Biochemist: The target is an HTH arsR-type domain-containing protein from Frondihabitans.

Target sequence: MRVARQIAPQPELDDAAFINTSVTRRRIVTELHVAGPLTFAELLRATGRSPRRLRSQLRSLVGRGLVGCTAPEQRRRPQGHGELYSLAA

Starting minibinder: MSNEEIIEMLKGMSPEERSRELVRLMIEMRRQHPNPFVVLDRMVEILKGLPPSAASDMLIELLAKVAEEHPDPGIRTLAEMFYHAVRSIRRRAQ

Co-folded model of the target and the binder:
């Protein structure tokens, strides 16, 4: 029997305002709410933002601790390394 | 009302009624919750509990209108986020 879904991690109100001042940050966070963990390539496809803008906003979100980046596997092919981005706890 | 109770109620509605009710619920929840991401998460979970047809063209159109026209900027921002969430759910279900 499955227990009722726990509420996904939610930003504090001041961090919510930070997310909401950028269309790209809103799109990243929305896609992570929908899909859970995603690679950079999946976020690029899902958000439709340029690679440079996406990378910049992901760095901002990670640096603030709002998005986490997880390396799921140790033996990885170089272009398939697919670090996963997720909403931070 | 729990998400499960809301989902069961919405399953009993016609597709058009369901789309309108989803938008009404989003607006009502936004008024009650200062953090829009709590509301977004809850609306995403509700939509995922409904038949795939619930992520309808009508829902997308209604959300686009709310995002463009609603007088409250907090509701406009949430409608934009949910608009993109609905489209993302549809893409992933294909």

All structures and binding outcomes here are computed predictions, not experimental measurements.

In what direction, if any, would R90K move binding?

Structural biologist: Downward, in the prediction. Neither arginine nor lysine at this spot on binder helix 5 keeps a steady hold on the target, so the contacts don't explain the drop.

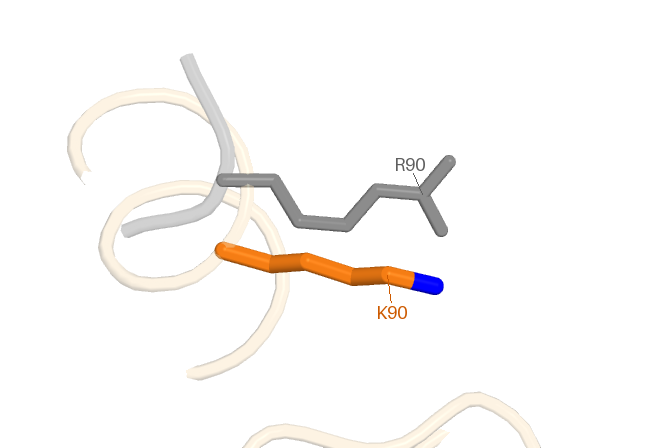
R90K, with no target residue close enough to draw; close-ups show old side chains in gray, new ones in orange and target residues in blue. Only one of the repeated predictions is pictured each time, with dashes for its possible hydrogen bonds; a bond that most other predictions lack is treated as absent in the text.

Biochemist: Is the E80Q variant a stronger binder?

Structural biologist: No, it's predicted to be weaker. Glu80, on binder helix 5, forms a salt bridge with target Arg26, which glutamine only grazes. Binder Thr77 gains contact with target Asn20, but that apparently can't make up for the missing negative charge.

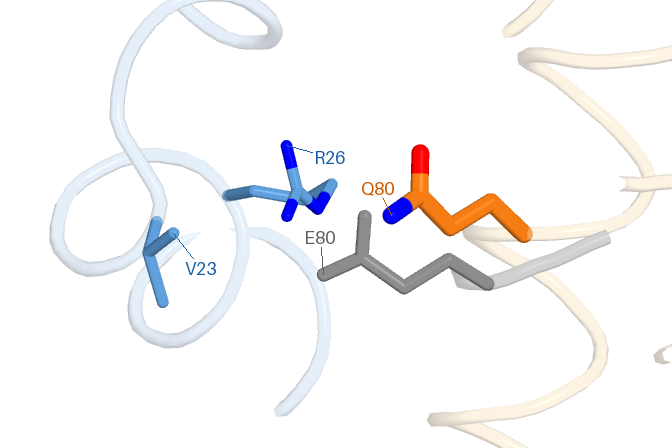
E80Q with target Val23 and Arg26.

Biochemist: What happens to binding if I introduce E17D+E45H+T77N?

Structural biologist: Predicted binding increases, making this the best design so far. Binder positions 17 and 45 have no lasting target contact before or after, and Asn77 brushes target Asn20 and Arg26 much as threonine does. The contacts don't explain the gain, but all three mutations carry forward.

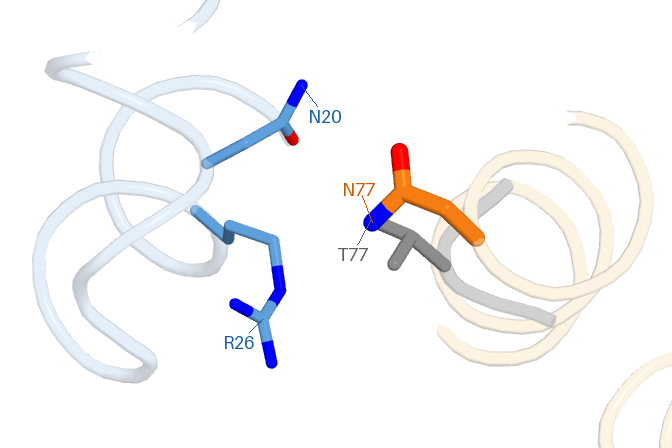
T77N with target Asn20 and Arg26.

Biochemist: Which way would N3D+F37Y+V44L move binding?

Structural biologist: Downward, by the prediction, so we leave them out. On binder helix 3, Phe37 rests against target Pro11, Ala16, Ile19, Asn20 and Val29. Tyrosine adds a hydrogen bond to Asn20 but loses Pro11. Binder Leu44 reaches target His33 as well as Val34, while binder Lys48 stops packing against Val34. Binder position 3 stays clear of the target. This trial can't separate their effects.

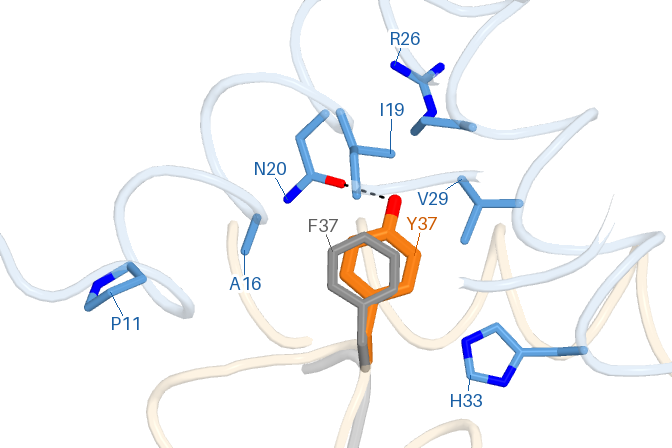
F37Y with target residues including Ala16, Ile19, Asn20 and Val29.

Biochemist: Is the F37Y+D41Y+H84D variant stronger?

Structural biologist: No, it's predicted to bind about as well, and isn't kept. Binder Tyr37 retains the ring's contacts and hydrogen-bonds to target Asn20. Binder Tyr41 gives up aspartate's hydrogen bond to target His33 but lies against it and Pro9, Gln10 and Pro11. Binder Asp84 replaces histidine's hydrogen bond to target Arg27 with a salt bridge. However, binder Arg91 comes near that same positive charge, and binder Leu40 and Val44 lose their respective contacts with target His33 and Val34. Gains and losses may cancel.

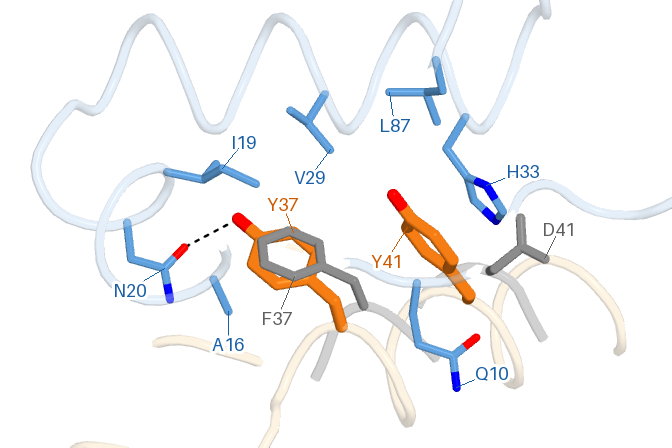
F37Y and D41Y with target residues including Gln10, Asn20 and His33.

Biochemist: Suppose I introduce V38L+L40T+S88H. What happens?

Structural biologist: Predicted binding decreases sharply, with no reliable placement of the binder. In the best design so far, binder Val38 touches target Gln10, binder Leu40 sits against target His33, and binder Ser88 hydrogen-bonds to target Glu31 beside Val34. Threonine offers less nonpolar surface, and histidine may crowd serine's spot, though neither is tested alone.

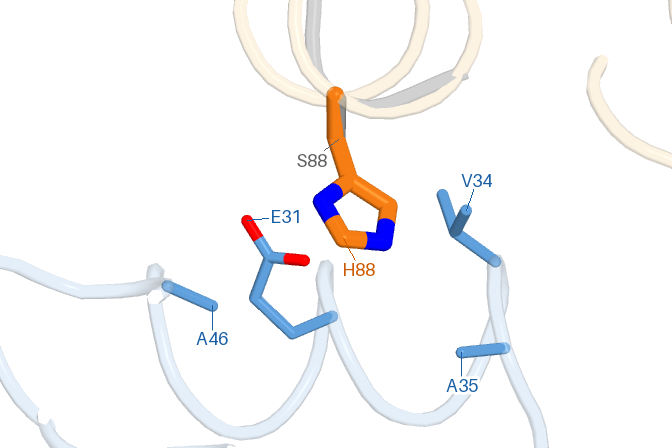
S88H, overlaid on the earlier design's pose, with target Glu31, Val34, Ala35 and Ala46.

Biochemist: In what direction would V44L alone move binding?

Structural biologist: Downward, in the model. Binder Val44 nestles against target Val34, whereas leucine leans onto His33 instead. Binder Lys48 also loses its packing on Val34, and binder Asp41 its hydrogen bond to His33. The longer side chain probably fits this spot poorly, which could also account for the decline with N3D+F37Y+V44L.

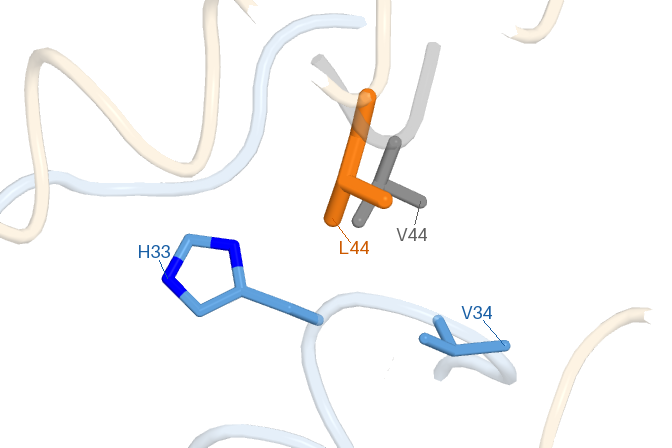
V44L with target His33 and Val34.

Biochemist: Is the D41A variant a stronger binder?

Structural biologist: Yes, it's predicted to be stronger and becomes the best design so far. Asp41, on binder helix 3, presses against target His33 and hydrogen-bonds to it, while alanine hardly reaches it. That bond is evidently dispensable. Perhaps it doesn't repay the cost of stripping water from a charged group, or alanine steadies the helix.

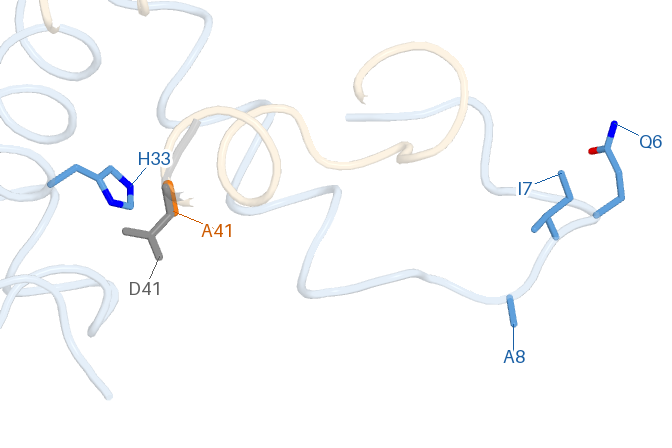
D41A with target Gln6, Ile7, Ala8 and His33.

Biochemist: If I introduce L40Q+K48H+H84N, what happens to binding?

Structural biologist: It's predicted to decrease steeply, and the model finds no convincing complex. Beforehand, binder Leu40 lightly touches target Thr30 and His33, binder Lys48 packs against target Val34 and hydrogen-bonds to its backbone, and binder His84 lies against target Arg27. Histidine may lack lysine's reach, but any of these mutations could be responsible.

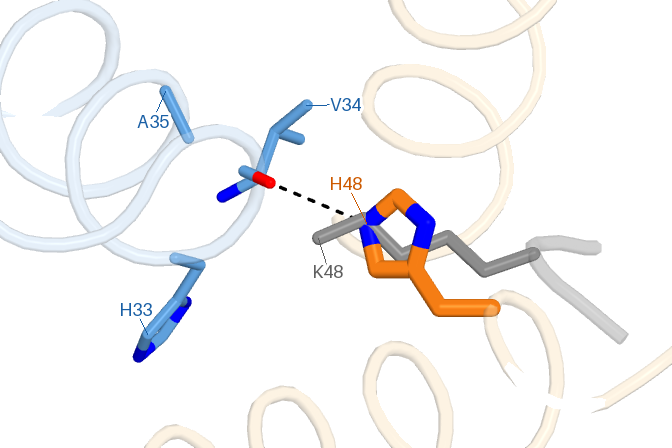
K48H with target His33, Val34 and Ala35.

Biochemist: Which way would P34A+F37E+V38I move binding?

Structural biologist: Far downward, the prediction says. In the binder's loop, alanine keeps little of Pro34's contact with target Leu13. Binder Glu37 retains target Val29 and hydrogen-bonds to His33, but abandons Ala16, Ile19 and Asn20. Binder Ile38 loses valine's faint touch on target Glu12, and binder Asn77 loses a hydrogen bond it now makes to target Asn20. Replacing a ring with a charge on a largely nonpolar patch is a plausible cause, though it isn't isolated.

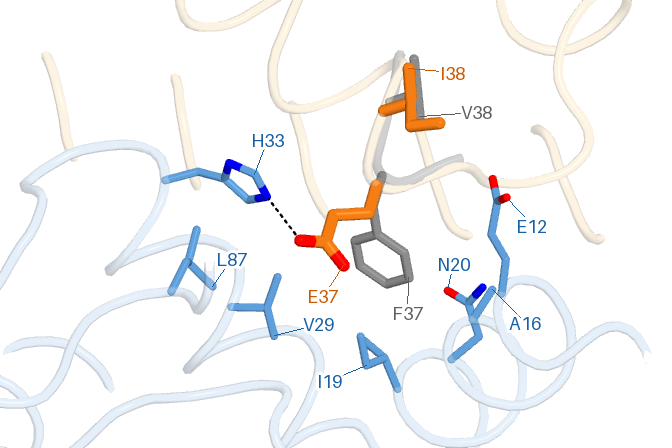
F37E and V38I with target residues including Glu12, Ile19, Val29 and His33.

Biochemist: Is the E80Q+H84Y+S88Y variant stronger?

Structural biologist: No, it's predicted to be much weaker, without a trustworthy binding arrangement. These positions line the face of binder helix 5 that meets target Arg26, Arg27, Glu31 and Val34. E80Q is already unfavorable alone, and the bulky tyrosines may keep the helix from settling.

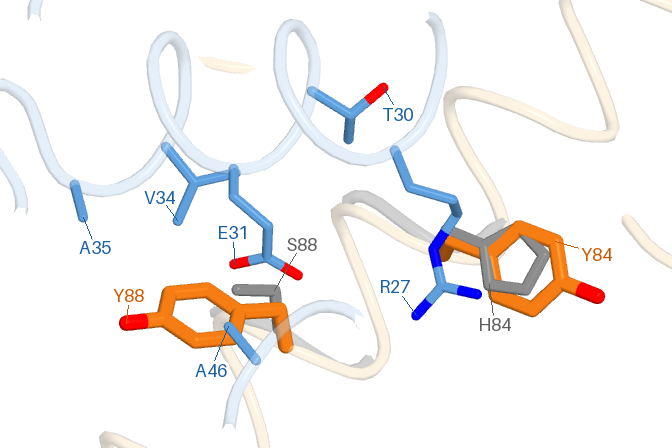
S88Y and H84Y, overlaid on the earlier design's pose, with target residues including Arg27, Glu31 and Val34.

Biochemist: I'm planning to introduce R91F. What happens?

Structural biologist: Predicted binding decreases greatly. Arg91, on binder helix 5, forms a salt bridge with target Glu31, while phenylalanine finds no stable partner. Distant contacts rearrange too: binder Pro34, Phe37 and Val44 let go of target Leu13, Asn20 and Val34, respectively. The charge pair may help position the whole binder.

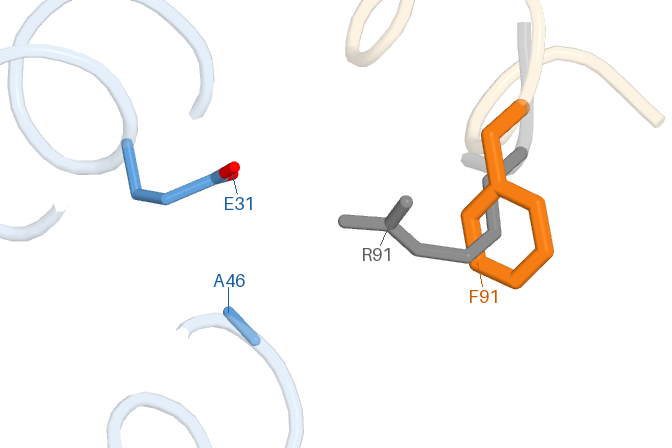
R91F with target Glu31 and Ala46.

Biochemist: In what direction would S19N+M81L+R87K move binding?

Structural biologist: Upward, in the prediction, so all three join the best design so far. Binder positions 19 and 87 make no consistent target contact either way. Binder Leu81 lies against target Arg26, as methionine does, and binder Lys48 loses its packing on target Val34 but keeps the backbone hydrogen bond. These contacts offer no clear reason for the gain.

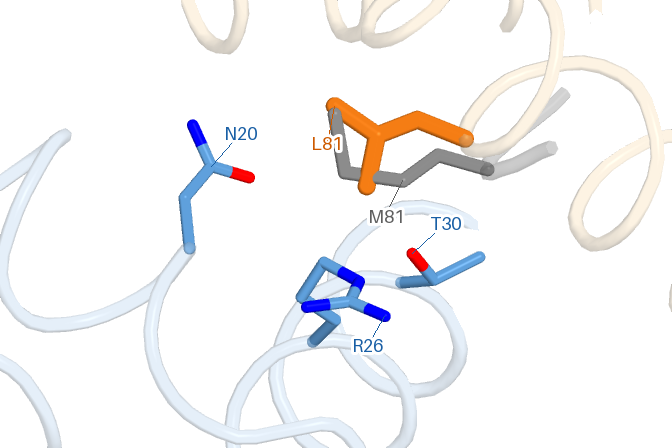
M81L with target Asn20, Arg26 and Thr30.

Biochemist: Is the F37L+K48L+I89V variant a stronger binder?

Structural biologist: No, it's expected to be far weaker, and its placement is uncertain. Leucine lacks binder Phe37's broad ring for covering the patch around target Ile19, and cannot replace binder Lys48's side-chain hydrogen bond. Valine also shortens binder Ile89, which rests on target Val34. Any of these could contribute.

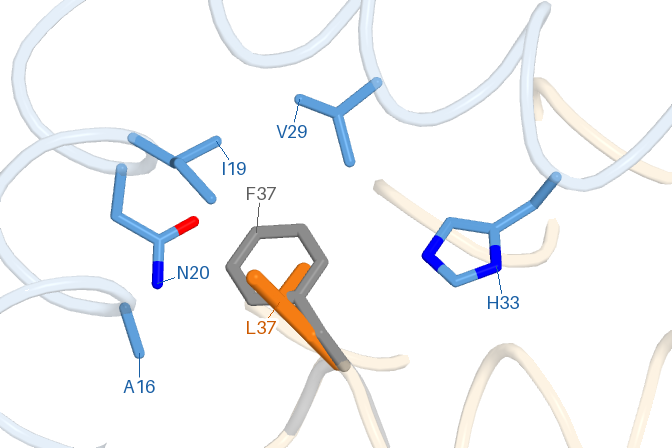
F37L, overlaid on the earlier design's pose, with target Ala16, Ile19, Asn20, Val29 and His33.

Biochemist: What happens to binding if I introduce N35Q+E80D+S88E?

Structural biologist: It decreases heavily in the prediction, with no dependable docking. Beforehand, Asn35 in the binder's loop only skims target Glu12, Leu13 and Ala16. Aspartate shortens binder Glu80's reach toward target Arg26. Glutamate at binder position 88 would put a negative charge beside serine's partner, target Glu31, so repulsion is a reasonable suspect.

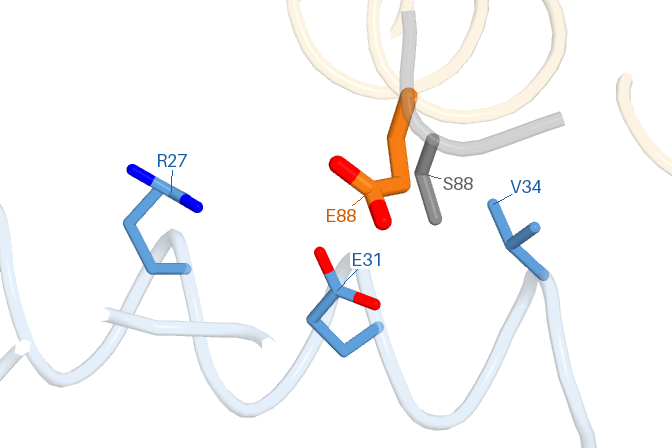
S88E with target Arg27, Glu31 and Val34.

Biochemist: Which way would E80A+I89V+R91F move binding?

Structural biologist: Steeply downward, as modelled. Binder Ala80 and Phe91 lose the salt bridges to target Arg26 and Glu31, although binder Val89 still meets target Val34. The binder shifts, and its Asn77 and His84 lose hydrogen bonds to target Asn20 and Arg27. R91F is very damaging alone, so this says little about the other mutations.

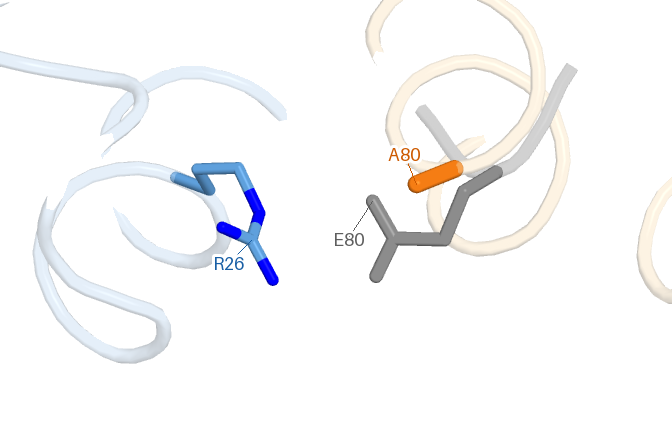
E80A with target Arg26.

Biochemist: Is the E80D variant stronger?

Structural biologist: No, it's predicted to bind about as well, so binder Glu80 stays. Aspartate loses the salt bridge and only brushes target Arg26 and Arg27. Given the drop with glutamine, negative charge near these arginines may matter more than a direct bridge. It also suggests that E80D alone doesn't explain the collapse with N35Q+E80D+S88E.

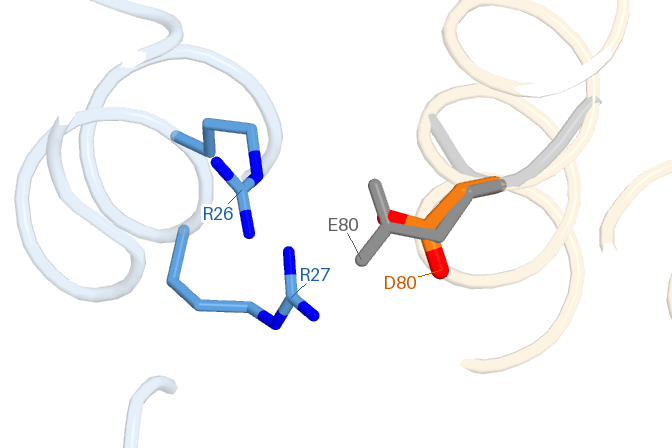
E80D with target Arg26 and Arg27.

Biochemist: Which design is best overall?

Structural biologist: The one carrying E17D+S19N+D41A+E45H+T77N+M81L+R87K. It is predicted to bind far better than the starting design, with a confidently modelled interface.

Final sequence: MSNEEIIEMLKGMSPEDRNRELVRLMIEMRRQHPNPFVVLARMVHILKGLPPSAASDMLIELLAKVAEEHPDPGIRNLAELFYHAVKSIRRRAQ

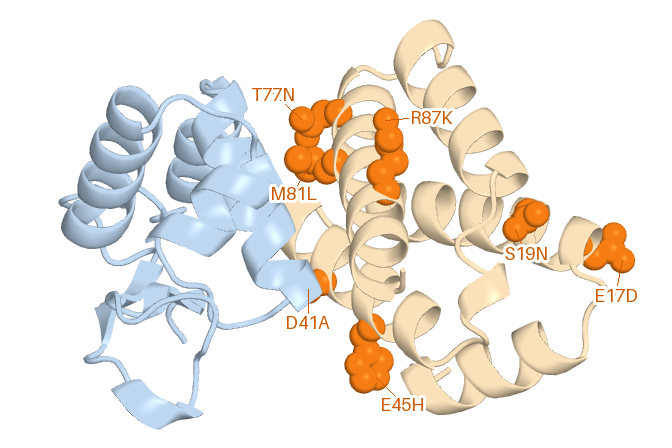
The final complex, with the target in pale blue, the binder in pale orange and side chains that differ from the start as orange spheres.

Biochemist: What does this target want from a binder?

Structural biologist: The predictions favor nonpolar packing from binder helix 3 and matched charges from helix 5. Single mutations give the clearest evidence: arginine at 91 for target Glu31, an acidic residue at 80 near target Arg26, compact valine at 44 against target Val34, and alanine over aspartate at 41. Arginine also beats lysine at 90, for reasons the contacts don't show.

Combined mutations and the final model more tentatively favor an aromatic ring at binder position 37, over target Ala16, Ile19, Asn20 and Val29, and small, polar serine at 88, beside target Glu31. Binder Pro34, Leu40 and Ile89 pack against target Leu13, His33 and Val34, respectively, and binder Leu81 against target Arg26. Binder Lys48, Asn77 and His84 hydrogen-bond to the target's Val34 backbone, Asn20 and Arg27, and binder Arg92 also pairs with target Glu31.

The predictions argue against neutralizing binder positions 80 or 91 and against enlarging 44. Less certainly, they disfavor losing the ring at 37, replacing Lys48, or putting a bulky or acidic side chain at 88.